# Minibinder variants against a citrate lyase acyl carrier protein

The target is a bacterial citrate lyase acyl carrier protein.

Target sequence: MELMKPSKAGTYESNDIYIMLFPNAEETSIELESNVYETFGEAIKKVILETLSEFNIKNVLVRAIDKGALDFTIRARLITAIKRGANHE

Starting binder sequence: GPSIEEILERILAHEEEPVDGFDPDELRAFAKEMVKVPKARRAFRRFLRKNGEAGKTAKGFARFLKLFLAEKK

The predicted pose of the binder on its target:
Amino acid sequence: MELMKPSKAGTYESNDIYIMLFPNAEETSIELESNVYETFGEAIKKVILETLSEFNIKNVLVRAIDKGALDFTIRARLITAIKRGANHE
Amino acid sequence: GPSIEEILERILAHEEEPVDGFDPDELRAFAKEMVKVPKARRAFRRFLRKNGEAGKTAKGFARFLKLFLAEKK
């Protein structure tokens, strides 16, 4: 699966995460803002990277604003954004 | 009886319109990821018992997600 266009999913609400994806010709990078960044920032990035790997998504800029989302919420929102960005038609 | 996975797959397979602020693709992604979490599975099973057939709909699942996500407020 390949990211063909910018995409987004999620909300800024408590216990949610807002995710934007942008195709990036050079590499994969993550720009994460989180109200629990100090404690959970690395864990959140790991969930993002693992989910991208599951879909074989490379060369993407992930911009994420987390308000304490559970892991399955992070995965659900990211998968939604991936599918939206990979959809040709 | 059918598994939670089968119930969710059946009720969401043909959903084409937004439901309670969720696009169908969002509901399907949440269903797929939620069933991997034992605590969430148990919560949804309890929700289904309380709500019967009304809970076995796309609207029922969307309502469950709103309640489950809001639980920490």

All structures and binding changes here are computed predictions for each variant, not measurements.

## The binder's C-terminal end

Problem 1. Does the binder tolerate glutamine in place of both Leu69 and Lys73 without loss of predicted affinity?

Solution. Yes, and predicted affinity improves greatly, making this the current lead. The starting design has no reliable placement on the target. Now Gln69, in binder helix 4, hydrogen-bonds to target Thr73, while Gln73 makes no lasting contact. The bond may help seat the binder, but neither substitution is tested alone.

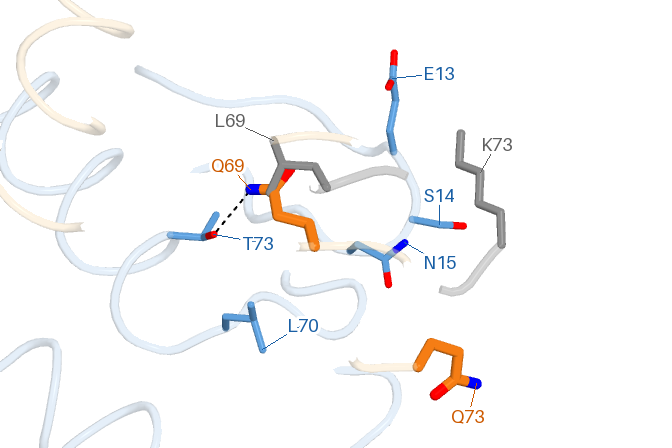
Glutamine in place of Leu69 and Lys73, with old side chains gray, new ones orange, and target residues, including Asn15, Leu70 and Thr73, blue. Here and below, any dashes link polar atoms that lie close in one sampled model; the text follows the consensus of the predictions, so the two can differ.

## Helix 2 and the target's helical face

Problem 2. Is tyrosine in place of binder Phe30 predicted to be affinity-enhancing, affinity-reducing or affinity-neutral?

Solution. Strongly affinity-reducing, by prediction. Phe30, in helix 2, nestles against target Phe72, Thr73, Ala76 and Arg77, whereas the tyrosine variant has no convincing bound arrangement. The site may lack room or a partner for the added hydroxyl.

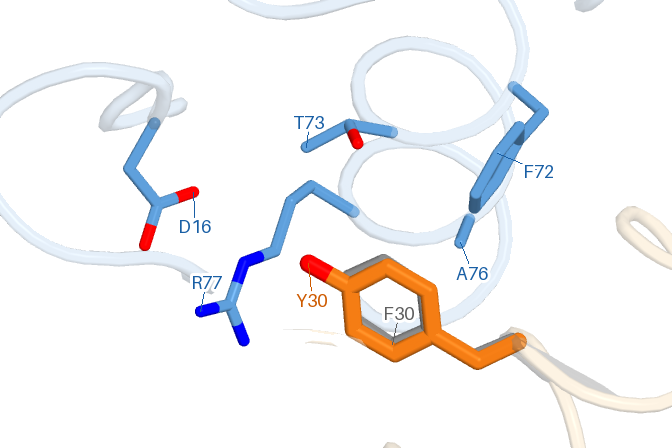
Tyrosine in place of Phe30, with target Phe72, Thr73, Ala76 and Arg77.

Problem 3. How does predicted affinity change with glutamate in place of binder Asp25 and methionine in place of Phe30?

Solution. Predicted affinity falls sharply. Glu25 keeps the aspartate's salt bridge to target Arg84. Met30 still meets target Phe72, Thr73 and Ala76, but loses Arg77. New contacts from binder Glu26, Glu33 and Gln69 to the target's Gly10 backbone, Phe72 and Asn15, respectively, do not compensate. A flexible chain may replace the ring poorly, though either substitution could contribute.

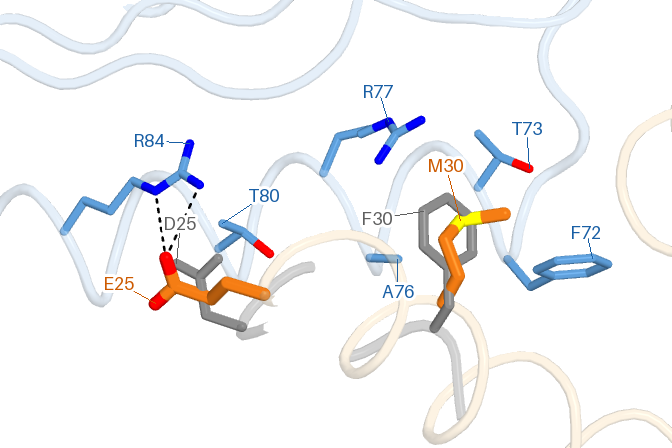
Glutamate in place of Asp25 and methionine in place of Phe30, with target Phe72, Arg77 and Arg84.

Problem 4. Is aspartate in place of binder Lys36 tolerated without loss of predicted affinity?

Solution. No, much predicted affinity is lost. Neither side chain steadily contacts the target, but neighbouring binder Val37 loses its contact with target Phe72. Aspartate, a poor helix former, may disturb the end of helix 2.

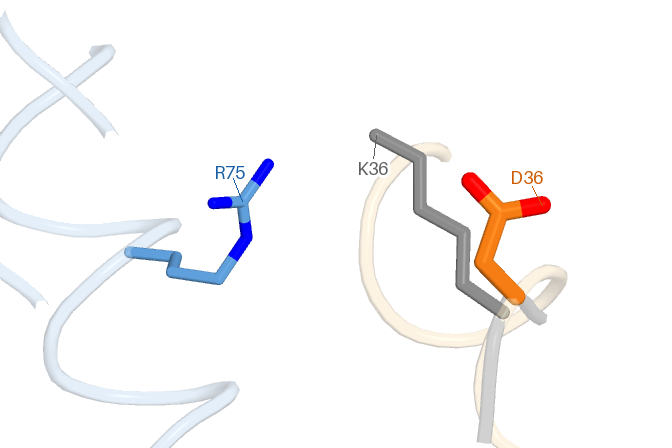
Aspartate in place of Lys36, with target Arg75.

Problem 5. Are alanine in place of binder Asp23 and phenylalanine in place of Met34 together expected to enhance affinity, reduce it or leave it unchanged?

Solution. They enhance predicted affinity, and both enter the current lead. Loop position 23 gives up a salt bridge to target Arg84 and now only grazes it. Position 34 lies against target Phe72 before and after. An aromatic partner may suit that ring, but the gain belongs to the pair.

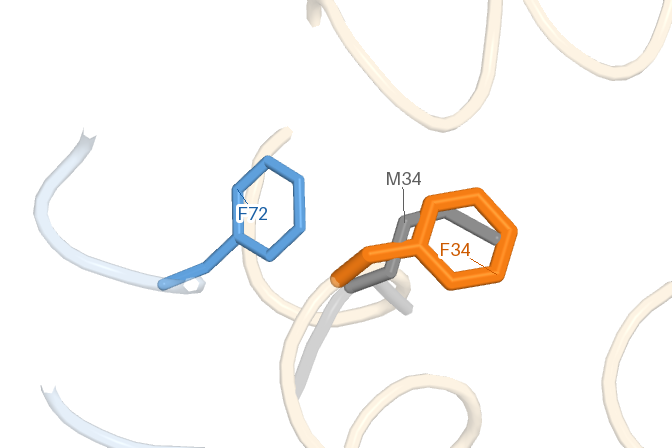
Phenylalanine in place of Met34, with target Phe72.

Problem 6. What happens to predicted affinity with glutamine in place of binder Asp25 and valine in place of Phe30?

Solution. Predicted affinity drops steeply, and the binder's placement becomes uncertain. Glutamine lacks the charge that pairs Asp25 with target Arg84, and valine is probably too short to fill the space beside target Phe72 and Arg77.

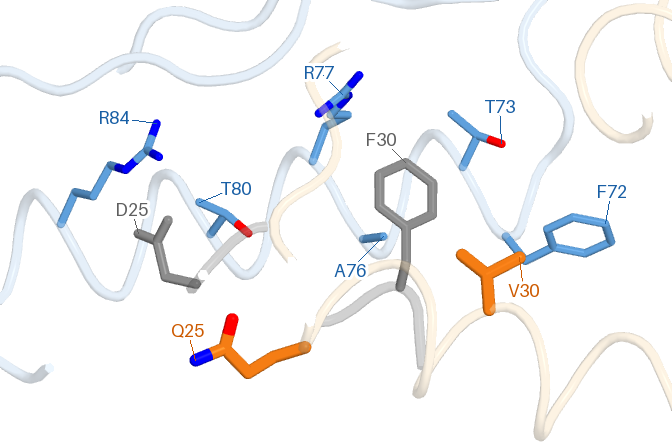
Glutamine in place of Asp25 and valine in place of Phe30, with target Phe72, Arg77 and Arg84.

## Around target Arg77, Arg84 and Phe72

Problem 7. Can the binder take tyrosine in place of Glu26 and tryptophan in place of Phe30 without losing predicted affinity?

Solution. No, the predicted loss is large, and no dependable complex emerges. In the current lead, Glu26 forms salt bridges with target Arg77 and Arg84. Tyrosine removes that charge, while tryptophan may crowd the Phe30 site.

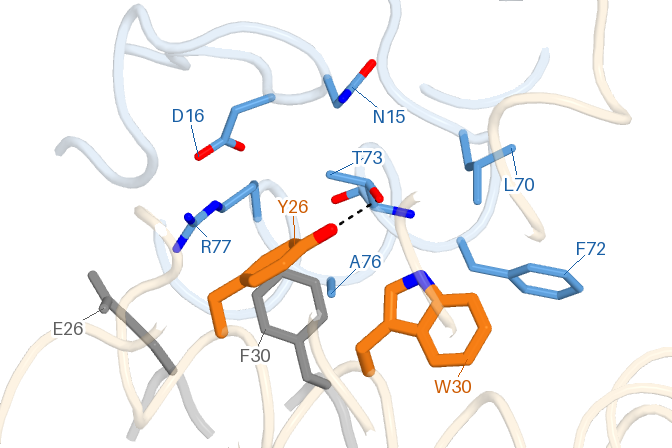
Tyrosine in place of Glu26 and tryptophan in place of Phe30, with target Phe72, Thr73, Ala76 and Arg77.

Problem 8. Which predicted category fits asparagine in place of binder Glu26: affinity-enhancing, affinity-reducing or affinity-neutral?

Solution. It is predicted to be severely affinity-reducing, with no settled binding position. This step isolates position 26. Shorter, neutral asparagine cannot form the salt bridges to target Arg77 and Arg84, which suggests that they anchor the binder.

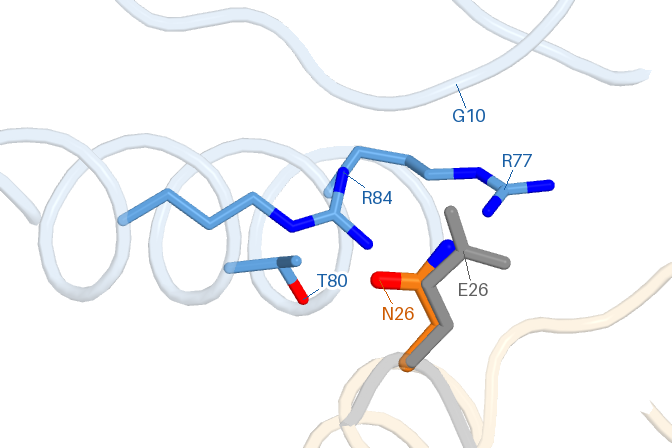
Asparagine in place of Glu26, overlaid on the earlier design's pose, with target Gly10, Arg77, Thr80 and Arg84.

Problem 9. How does predicted affinity respond to isoleucine in place of binder Phe30 and arginine in place of Leu65?

Solution. Predicted affinity falls a long way, and the binder no longer docks reliably. Phe30 and helix 4's Leu65 both rest against target Phe72 in the current lead. Removing a ring and adding a charge could each spoil this hydrophobic cluster.

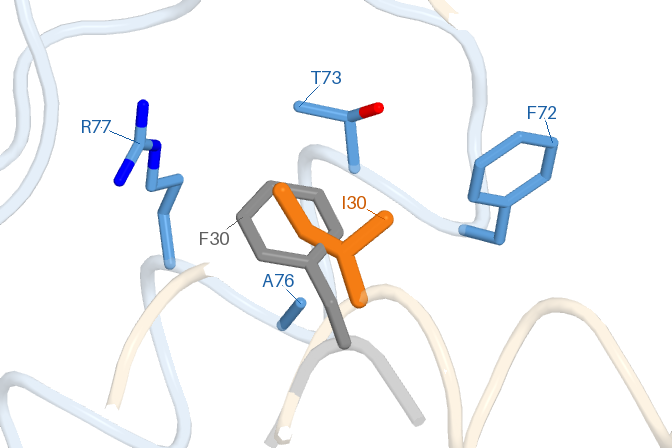
Isoleucine in place of Phe30, with target Phe72, Thr73, Ala76 and Arg77.

Problem 10. Does predicted affinity survive leucine in place of binder Phe30 and lysine in place of Gln69?

Solution. No, predicted affinity suffers heavily, and the bound arrangement is unclear. Leucine lacks the flat face that Phe30 offers the target helix, and lysine may not reproduce Gln69's hydrogen bond to target Thr73. Their effects cannot be separated here.

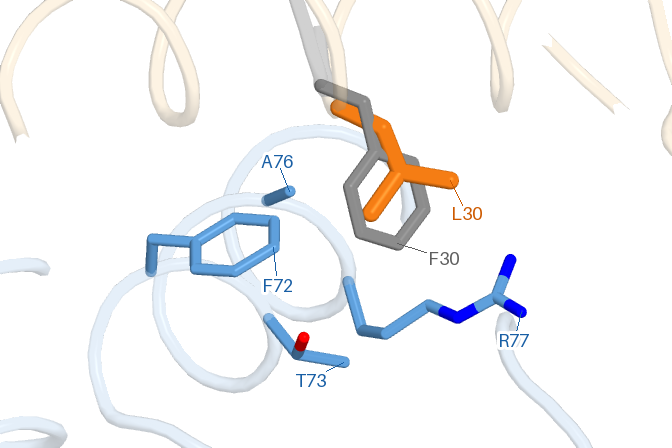
Leucine in place of Phe30, with target Phe72, Thr73, Ala76 and Arg77.

Problem 11. Is isoleucine in place of binder Asp25 enhancing, reducing or neutral for modelled affinity?

Solution. It is about neutral in the prediction, so the current lead keeps Asp25. The salt bridge to target Arg84 gives way to packing against target Thr80, Lys83 and Arg84. Contact with the nonpolar parts of those side chains may offset the lost charge pairing.

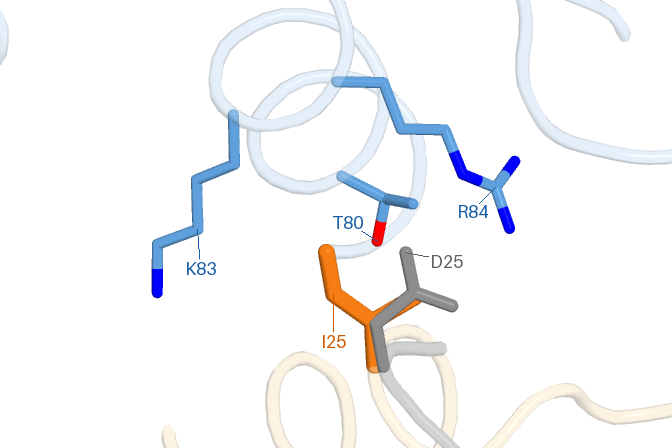
Isoleucine in place of Asp25, with target Thr80, Lys83 and Arg84.

Problem 12. What change in predicted affinity follows from asparagine in place of binder Phe30?

Solution. Predicted affinity plunges, leaving no trustworthy placement. A small polar amide probably cannot replace the ring's broad contact with target Phe72, Thr73, Ala76 and Arg77.

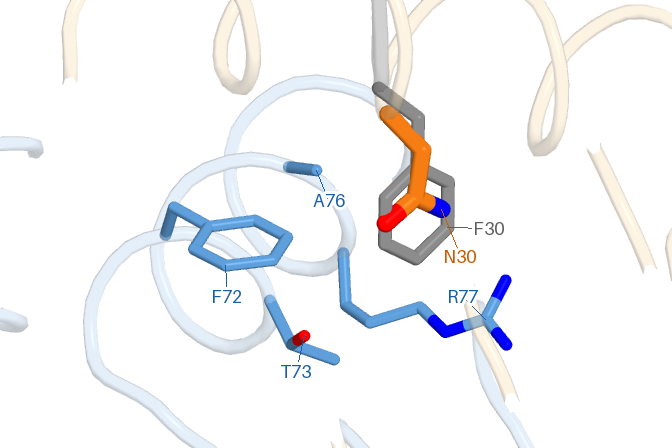
Asparagine in place of Phe30, with target Phe72, Thr73, Ala76 and Arg77.

## Helix 2 and the loop before it

Problem 13. Is tyrosine in place of binder Phe22 accepted without loss of predicted affinity?

Solution. Yes, and predicted affinity even improves, so Tyr22 joins the current lead. Either ring at this loop position only brushes target Arg77, and the contacts do not explain the gain.

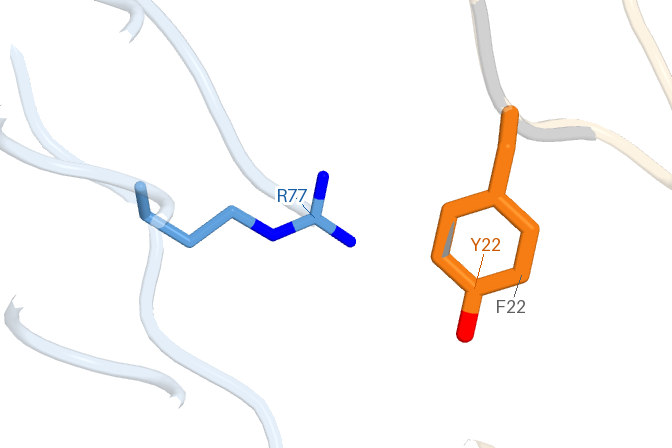
Tyrosine in place of Phe22, with target Arg77.

Problem 14. Do glutamate in place of binder Asp25 and methionine in place of Phe34 count as enhancing, reducing or neutral for predicted affinity?

Solution. The pair is predicted to be roughly neutral and is not carried forward. Position 25 keeps its salt bridge to target Arg84, and position 34 stays against target Phe72. This hints that Ala23 contributes to the gain in step 5, although the two present substitutions might offset each other.

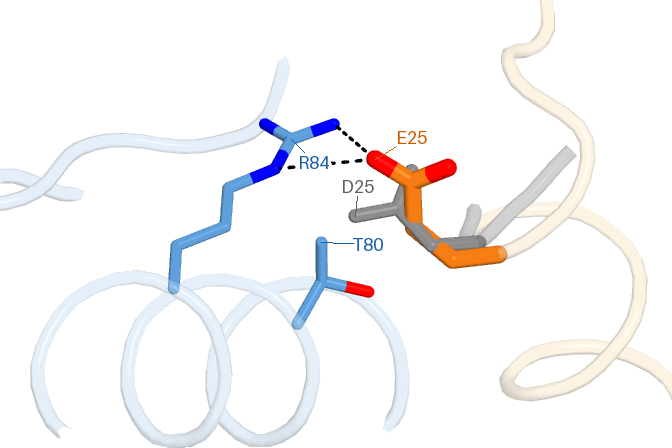
Glutamate in place of Asp25, with target Thr80 and Arg84.

Problem 15. How is predicted affinity affected by threonine in place of binder Asp25 and serine in place of Glu26?

Solution. Predicted affinity falls greatly, with no well-defined complex. Both acids that pair with target Arg84 disappear, as does the bridge to target Arg77. Steps 8 and 11 suggest that losing Glu26 matters more.

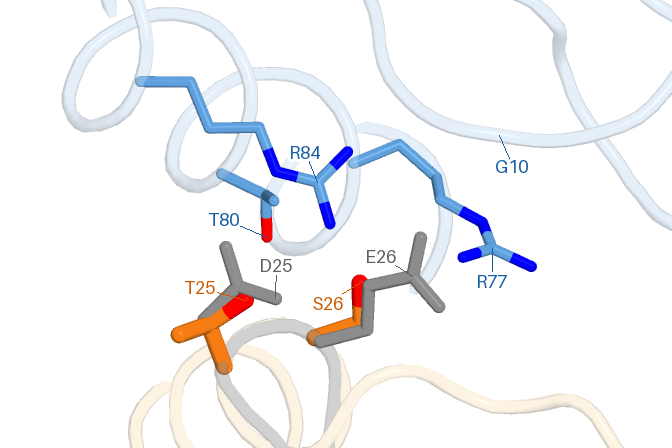
Threonine in place of Asp25 and serine in place of Glu26, overlaid on the earlier design's pose, with target Arg77, Thr80 and Arg84.

## Helix 4 and the tail

Problem 16. Are phenylalanine in place of binder Leu65 and histidine in place of Gln73 tolerated without loss of predicted affinity?

Solution. No, predicted affinity is far lower, and the binder finds no clear seat. In the current lead, Leu65 touches target Phe72, while Gln73 has no stable contact. Crowding at position 65 is a plausible cause, though not an isolated one.

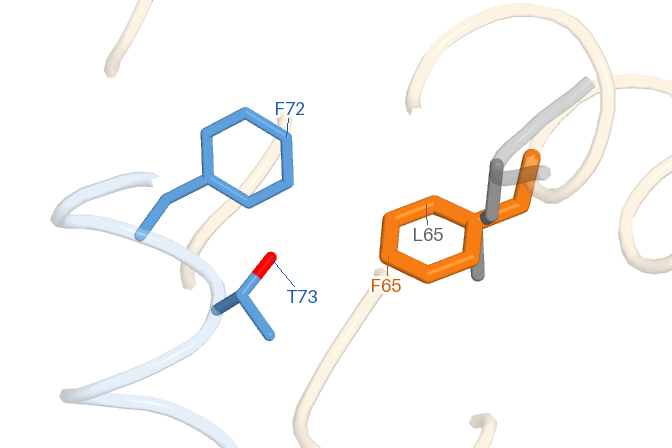
Phenylalanine in place of Leu65, with target Phe72 and Thr73.

Problem 17. Would you classify lysine in place of binder Ala70 as enhancing, reducing or neutral for computed affinity?

Solution. It reduces computed affinity, so Ala70 stays. Both side chains make only glancing contact with target Asn15, which leaves the decline unexplained.

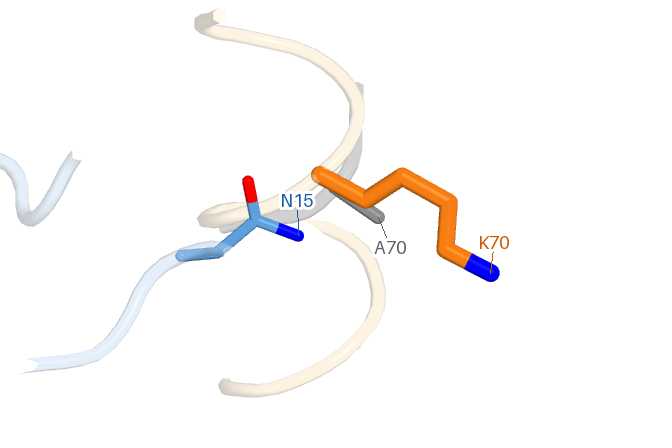
Lysine in place of Ala70, with target Asn15.

## The whole interface

The best design overall comes from step 13: GPSIEEILERILAHEEEPVDGYAPDELRAFAKEFVKVPKARRAFRRFLRKNGEAGKTAKGFARFLKLFQAEKQ

It differs from the start by Tyr22, Ala23, Phe34, Gln69 and Gln73. Its interface is confidently modelled, and its predicted binding is far better.

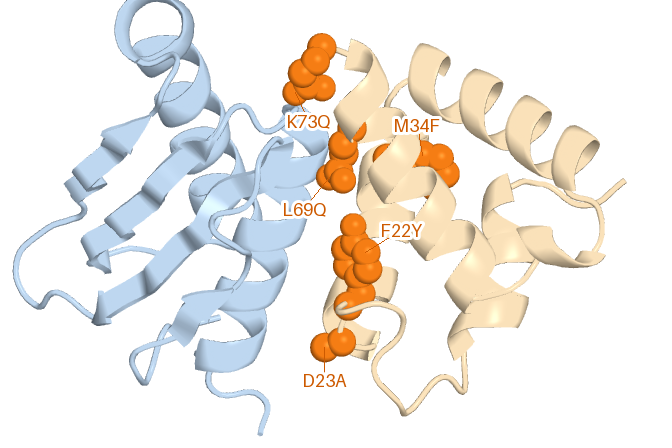
The final complex, with the target pale blue, the binder pale orange and side chains that differ from the start as orange spheres.

The predictions favor a hydrophobic cluster around target Phe72, built from binder Phe30, Phe34, Val37, Leu65 and Phe68. Position 30 prefers phenylalanine: every variant replacing it fares far worse, although only tyrosine and asparagine are tested alone. Position 34 appears to accept phenylalanine or methionine.

Around that cluster, they favor binder Glu26 bridging target Arg77 and Arg84. The best design also pairs binder Glu33 with target Arg75 and hydrogen-bonds binder Gln69 to target Thr73. Binder position 25 accepts an acid or isoleucine, and position 22 does better with tyrosine than phenylalanine.

On the binder, the predictions argue against replacing Phe30, neutralising Glu26, or placing aspartate at 36 or lysine at 70. Charge or extra bulk at 65 also looks unfavorable, on the weaker evidence of paired substitutions.